Student: How does a nanobody grip a mostly helical surface where oily and aromatic side chains sit among charged ones? The target is a bacterial MmcQ/YjbR family DNA-binding protein.

Target sequence: MNLAQLRNYFTTKAGSFEDFPFDETTMVIKIQNKMFALIALEKDPLEISLKCDPYLAESFRTQYKAVSAGYHLNKRHWNSIVLDGSIPNKVVLEMIDHSYQLVFDKLTKKNKAEIEKLIEE

Starting nanobody: QVQLVESGGGLVQAGGSLRLSCAASGSIRRINIGGWYRQAPGKQRELVAAIFLRGGILYADSVKGRFTLSRDNAKNTVYLQMNSLKPEDTAVYYCNVLHRGSYWGQGTQVTVSS

Here is the predicted structure of the unmutated complex.
Amino acid sequence: MNLAQLRNYFTTKAGSFEDFPFDETTMVIKIQNKMFALIALEKDPLEISLKCDPYLAESFRTQYKAVSAGYHLNKRHWNSIVLDGSIPNKVVLEMIDHSYQLVFDKLTKKNKAEIEKLIEE
Amino acid sequence: QVQLVESGGGLVQAGGSLRLSCAASGSIRRINIGGWYRQAPGKQRELVAAIFLRGGILYADSVKGRFTLSRDNAKNTVYLQMNSLKPEDTAVYYCNVLHRGSYWGQGTQVTVSS
Repeated sequence: MNLAQLRNYFTTKAGSFEDFPFDETTMVIKIQNKMFALIALEKDPLEISLKCDPYLAESFRTQYKAVSAGYHLNKRHWNSIVLDGSIPNKVVLEMIDHSYQLVFDKLTKKNKAEIEKLIEE
Repeated sequence: QVQLVESGGGLVQAGGSLRLSCAASGSIRRINIGGWYRQAPGKQRELVAAIFLRGGILYADSVKGRFTLSRDNAKNTVYLQMNSLKPEDTAVYYCNVLHRGSYWGQGTQVTVSS
């Protein structure tokens, strides 16, 4: 999976947008002011960091060598994934969906409602 | 406030089958991610199978081809069909549902005799 495919998939996540809050080479995908994905653009293969339920995060690390604890992130709640082709694209998209949902669920009721309007329109 | 009701465990001979079910109720419109973990005595809790938001399924290598996870969104229920059971499958099986938090069932014992 390449950067263009990832960026296209992120457009399907209501309320998401790209930002560079740390440096020029770490693309961060946010909803409201909350990040749910970080992409290390300088890495080849690409590396993406995603939020994950702690038990599921450990399970992914056990099942896939390409999955490790998030470096410089809360290791209990974030995984880093090397997109080297060893993880099926379908599974990577499920990891993205999971991260989006975890962050969405923590938004205020008002902010959730604003994003939900975008889905209905 | 999600409640989980697990059923289907018990004692079975090696080579036999069991079907586990986990029905979610309360403040939940649908199961986003659901699945089963298991814990044998003296071992860490390990993933057996999980079904994701869009229907993708992850299986532990030790159960691939023998276990089938499915989800009924109308009933907010996940099922684990366990075929060709082995003594090594003996464990307490825990349902896990991710919906605005992580919810666990109380556990159901599966015992596979030789």

Tutor: It has to cover nonpolar surface without stranding polar groups. Every structure and outcome here comes from computation, with no affinity measured. Numbering runs sequentially along each chain, with no antibody scheme. Each round mutates the template, our best binder so far.

Student: Round 1 is R54L with L58N, in CDR2. Arg54 salt-bridges target Asp97 and contacts Glu94, near Lys13; Leu58 rests on target Phe60, Gln63 and Tyr64. Is affinity enhanced?

Tutor: No, it is predicted to diminish, and the template stays. No reliable pose emerges, so either mutation could be responsible.

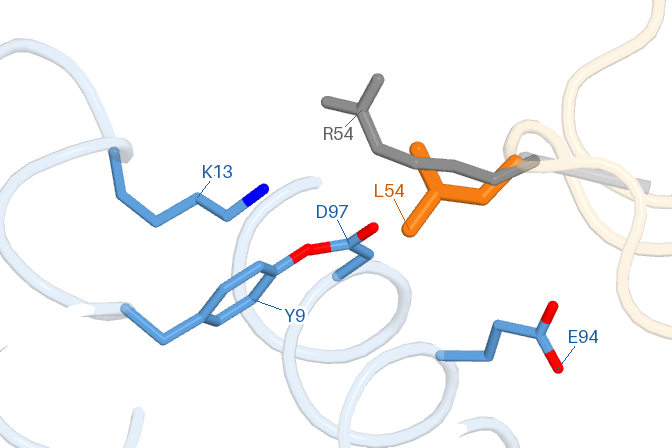
R54L near target Lys13, Glu94 and Asp97, with the old side chain gray, the new one orange and target residues blue. Throughout, dashed lines are the polar contacts of just the one model drawn; the text goes by what most predictions agree on, which may be fewer bonds.

Student: What would you expect from F52V with L58Y? Phe52, also in CDR2, lies against target Leu56, Phe60 and Glu94, and Leu58 shares Phe60.

Tutor: Expect much weaker binding, with no dependable pose. Shrinking one side chain while enlarging the other may spoil the fit around target Phe60.

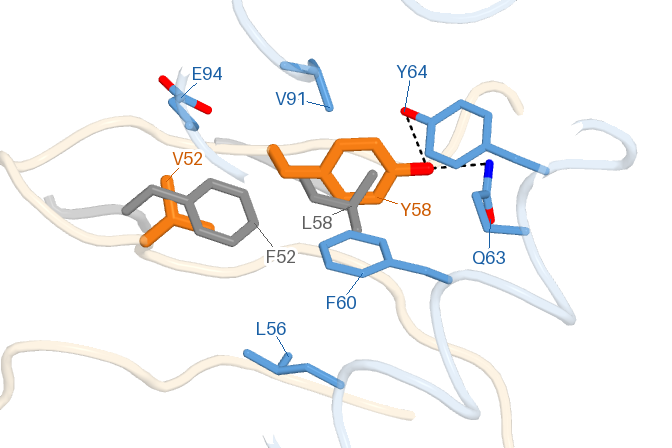
F52V and L58Y near target Leu56, Phe60, Gln63 and Glu94.

Student: Could R54S with L98I boost binding? Arg54 pairs with target Asp97, and Leu98 in CDR3 touches target Asp53.

Tutor: Yes, a boost is predicted, and this becomes the template. Ser54 hydrogen-bonds to target Glu94, Ile98 reaches target His98 as well as Asp53, and binder Ser102 hydrogen-bonds to Asp53. Binder Phe52 loses Phe60, and Gly56 its backbone bond to Glu94. Better packing or relief of repulsion from target Lys13 could explain the gain.

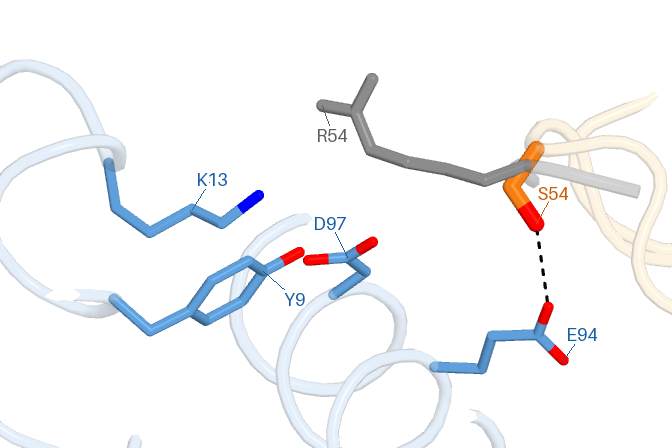
R54S near target Lys13, Glu94 and Asp97.

Student: After R30H and F52S, how well does it bind? Arg30 in CDR1 has no steady contact; Phe52 leans on target Glu94.

Tutor: Far less well, by prediction, and its placement is uncertain. I suspect the lost ring, though Arg30 changes too.

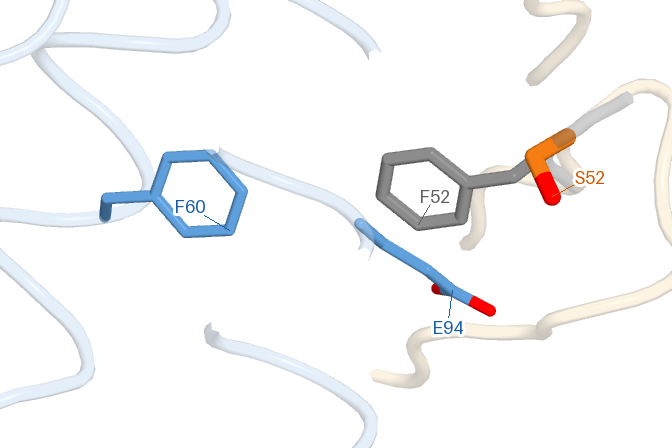
F52S, overlaid on the earlier pose, near target Phe60 and Glu94.

Student: Do F52W and L58H enhance affinity? Phe52 meets target Glu94, and Leu58 target Phe60 and Gln63.

Tutor: No, predicted affinity falls sharply, without a credible pose. Tryptophan may be too bulky, or histidine too polar.

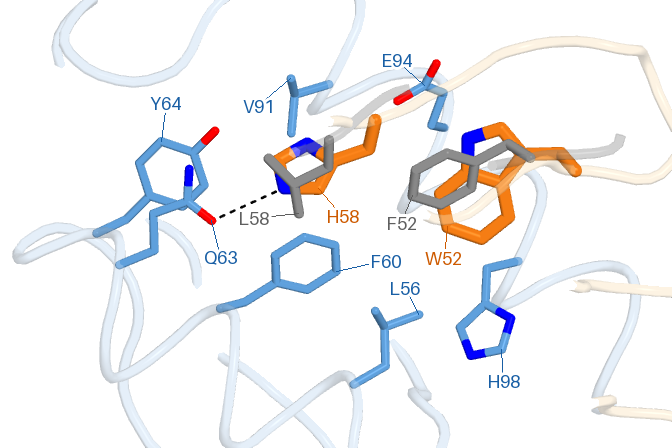
F52W and L58H near target Phe60, Gln63 and Glu94.

Student: What about L58E with R100N? Leu58 covers target Phe60; Arg100 in CDR3 lies against target Asp105, near the like-charged Lys112.

Tutor: Expect far weaker binding and no settled pose. A carboxylate probably suits Phe60 poorly, and asparagine gives up the positive charge beside Asp105.

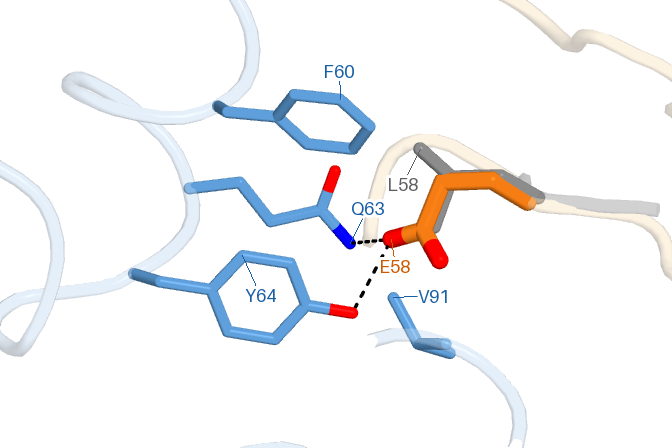
L58E near target Phe60, Gln63 and Tyr64.

Student: Could I33M with G56R help? Ile33 in CDR1 contacts target His98, while Gly56 in CDR2 grazes target Lys90 and Glu94.

Tutor: No, the pair is predicted to reduce binding. Arg56 packs against Lys90 and Glu94, and binder Phe52 regains Phe60, but Met33 only brushes His98 and Gln101, and binder Asn32 loses Gln101. Repulsion from Lys90 or looser CDR1 packing may outweigh the gains.

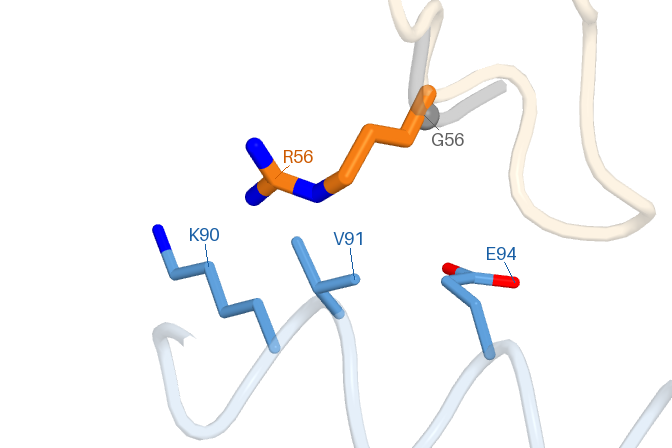
G56R near target Lys90, Val91 and Glu94.

Student: How does it bind after F52H and Y59S? Phe52 touches target Glu94, and the backbone of Tyr59 in CDR2 hydrogen-bonds to target Gln63.

Tutor: Much less well, the prediction says, with no trustworthy pose. Histidine may be too polar here. Serine keeps a backbone, so that bond alone offers no explanation.

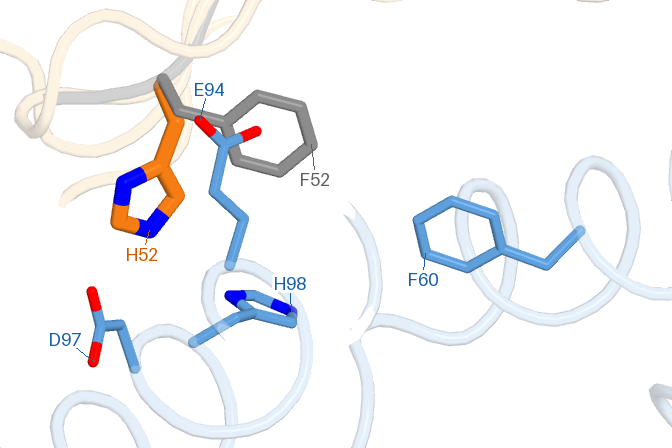
F52H, overlaid on the earlier pose, near target Phe60, Glu94 and His98.

Student: Is affinity enhanced by F52E with I98N? Phe52 adjoins target Glu94; Ile98 contacts target Asp53 and His98.

Tutor: No, it is predicted to drop steeply, and the pose is unresolved. Glu52 might repel Glu94, while asparagine offers less nonpolar surface.

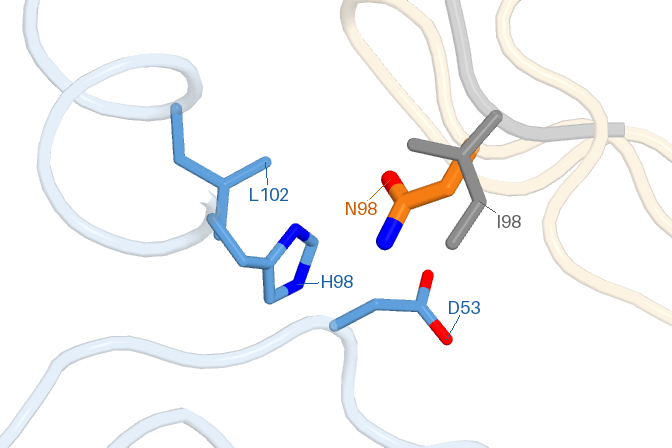
I98N, overlaid on the earlier pose, near target Asp53 and His98.

Student: What would you expect from Y59W with S102Y? Tyr59 bonds through its backbone to target Gln63, and Ser102 in CDR3 to target Asp53.

Tutor: Expect much weaker binding. No convincing pose appears, but both side chains grow, so crowding is plausible.

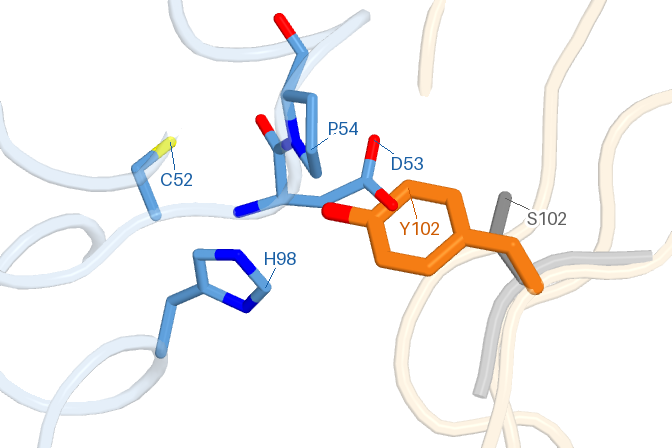
S102Y, overlaid on the earlier pose, near target Asp53, Pro54 and His98.

Student: Could L58K with R100Q boost binding? Leu58 sits on target Phe60 and Gln63, and Arg100 on target Asp105.

Tutor: No, a large loss is predicted, with no clear placement. Either charge at 58 may be unwelcome, although both charged variants also remove Arg100.

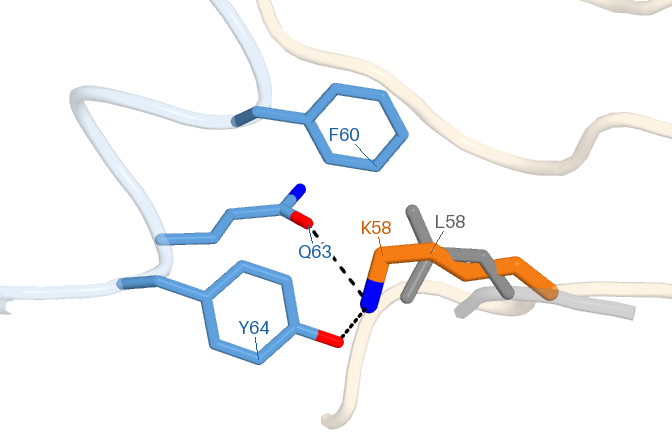
L58K near target Phe60, Gln63 and Tyr64.

Student: How does it fare after R30I and N32M, in CDR1? Arg30 has no stable partner, and Asn32 touches target Gln101.

Tutor: Binding is predicted to be far poorer, with no reliable pose. These sparse contacts don't explain why.

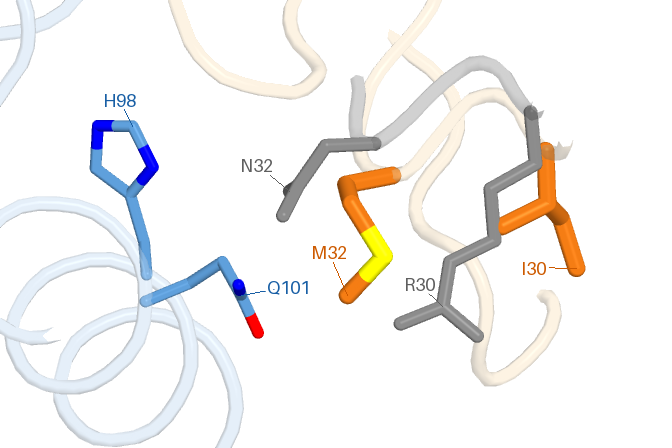
R30I and N32M near target His98 and Gln101.

Student: Do I33L and L58V enhance affinity? Ile33 meets target His98; Leu58 spans target Phe60 and Gln63.

Tutor: No, predicted affinity diminishes. Leu33 keeps His98, but Val58 holds only Phe60, and binder Ile98 loses target His98. Valine may be too short, and even similar side chains can shift their neighbours.

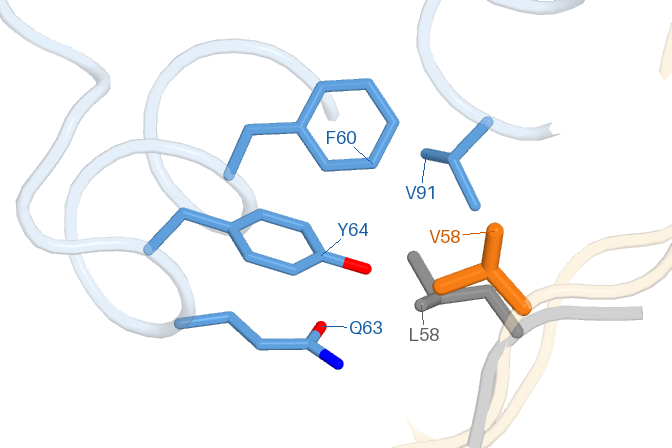
L58V near target Phe60, Gln63 and Tyr64.

Student: What would G56Q with L58Y do? Gly56 skims target Lys90 and Glu94, and Leu58 covers target Phe60 and Gln63.

Tutor: Expect far weaker binding, without a dependable pose. Both variants containing Tyr58 fare badly, suggesting a poor fit, though neither isolates it.

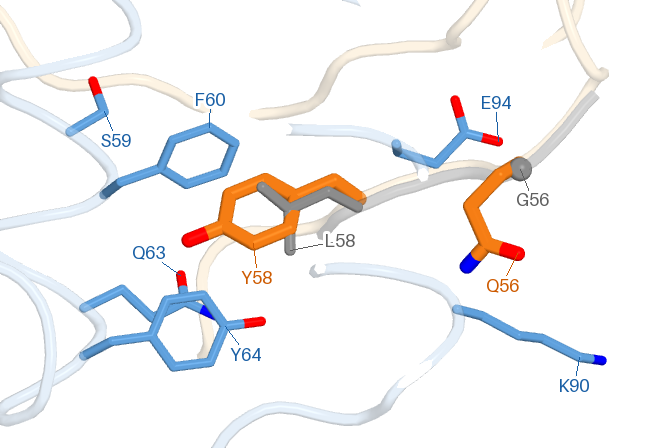
G56Q and L58Y near target Phe60, Gln63, Lys90 and Glu94.

Student: Could I28V with G56F boost binding? Ile28 in CDR1 has no steady contact, and Gly56 hardly reaches target Lys90 and Glu94.

Tutor: Yes, a large boost is predicted, making this the template. Phe56 packs against target Val91 and Glu94, binder Phe52 regains Phe60, and Val28 still has no steady partner. The ring plausibly covers nonpolar surface without arginine's charge, though its effect is not separated from I28V.

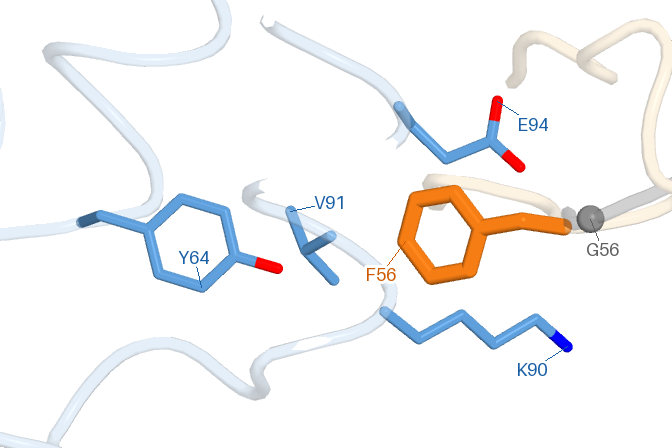
G56F near target Tyr64, Lys90, Val91 and Glu94.

Student: After N32L and I98K, how well does it bind? Asn32 now just brushes target Gln101; Ile98 contacts target Asp53 and His98.

Tutor: About as well as before, by prediction, so the template stays. Leu32 packs on Gln101, and Lys98 keeps both partners while salt-bridging Asp53. Binder Ile33 and Leu47 gain target Leu56, but Leu47, Leu58 and Arg100 lose target Ser59, Gln63 and Asp105 respectively. The trades may cancel.

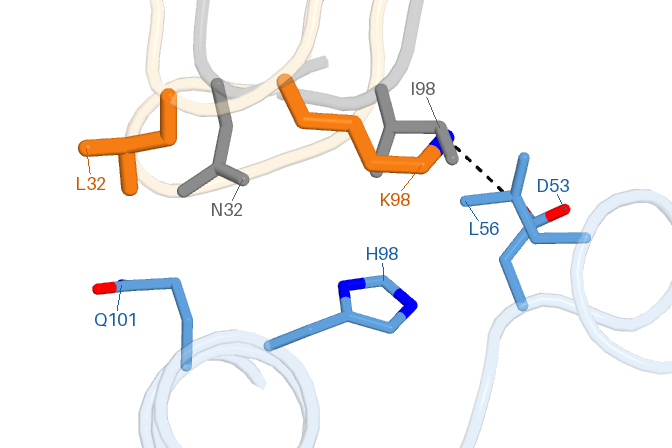
N32L and I98K near target Asp53, Leu56, His98 and Gln101.

Student: Does N32L with H99Y enhance affinity? Asn32 grazes target Gln101, and His99 in CDR3 has no lasting contact.

Tutor: No, predicted affinity is greatly diminished. Neither new residue makes steady contact; binder Phe56 gains target Tyr64, while Arg100 loses Asp105. Tyr99 may disturb CDR3, but the contacts don't explain so large a drop.

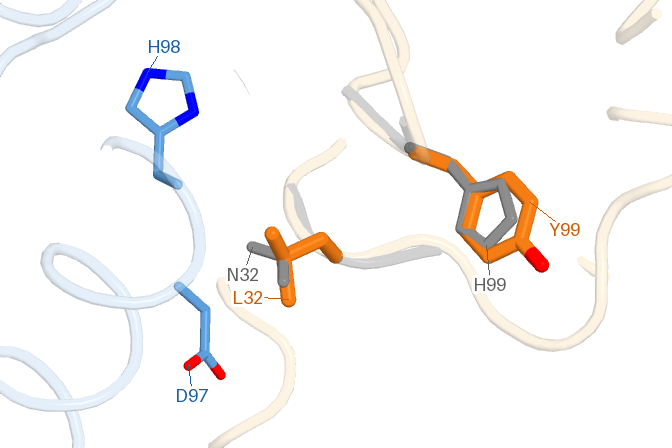
N32L and H99Y near target Asp97 and His98, with the old binder overlaid on the new pose.

Student: Which design comes out best?

Tutor: The round 15 template, carrying I28V, R54S, G56F and L98I. It is predicted to bind far better than the start, with moderate confidence in its interface.

Final sequence: QVQLVESGGGLVQAGGSLRLSCAASGSVRRINIGGWYRQAPGKQRELVAAIFLSGFILYADSVKGRFTLSRDNAKNTVYLQMNSLKPEDTAVYYCNVIHRGSYWGQGTQVTVSS

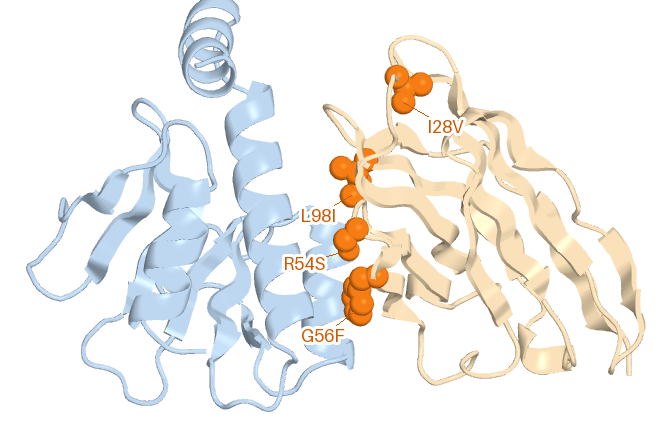
The final complex, with the target pale blue, the binder pale orange and side chains differing from the start as orange spheres.

Student: So what does this target want from a binder?

Tutor: The predictions favor a hydrophobic CDR2: Phe52 against target Leu56, Phe60 and Glu94, Phe56 on Val91 and Glu94, and Leu58 on Phe60 and Gln63, with a small Ser54 hydrogen-bonding to Glu94. Binder Ile33 and Ile98 cover target His98, and Arg100 meets Asp105. Position 98 also seems to accept lysine, which pairs with target Asp53. In the framework, Tyr37, R45's long arginine side chain and Trp104 gather on target Tyr55, and Leu47 touches Ser59, though none is varied here.

The predictions discourage replacing Phe52 or Leu58, especially with polar or charged residues, as well as removing Arg100, placing arginine at 56 near target Lys90, or putting tyrosine at 99 or 102. Since mutations always come in pairs, each single-position preference remains an inference.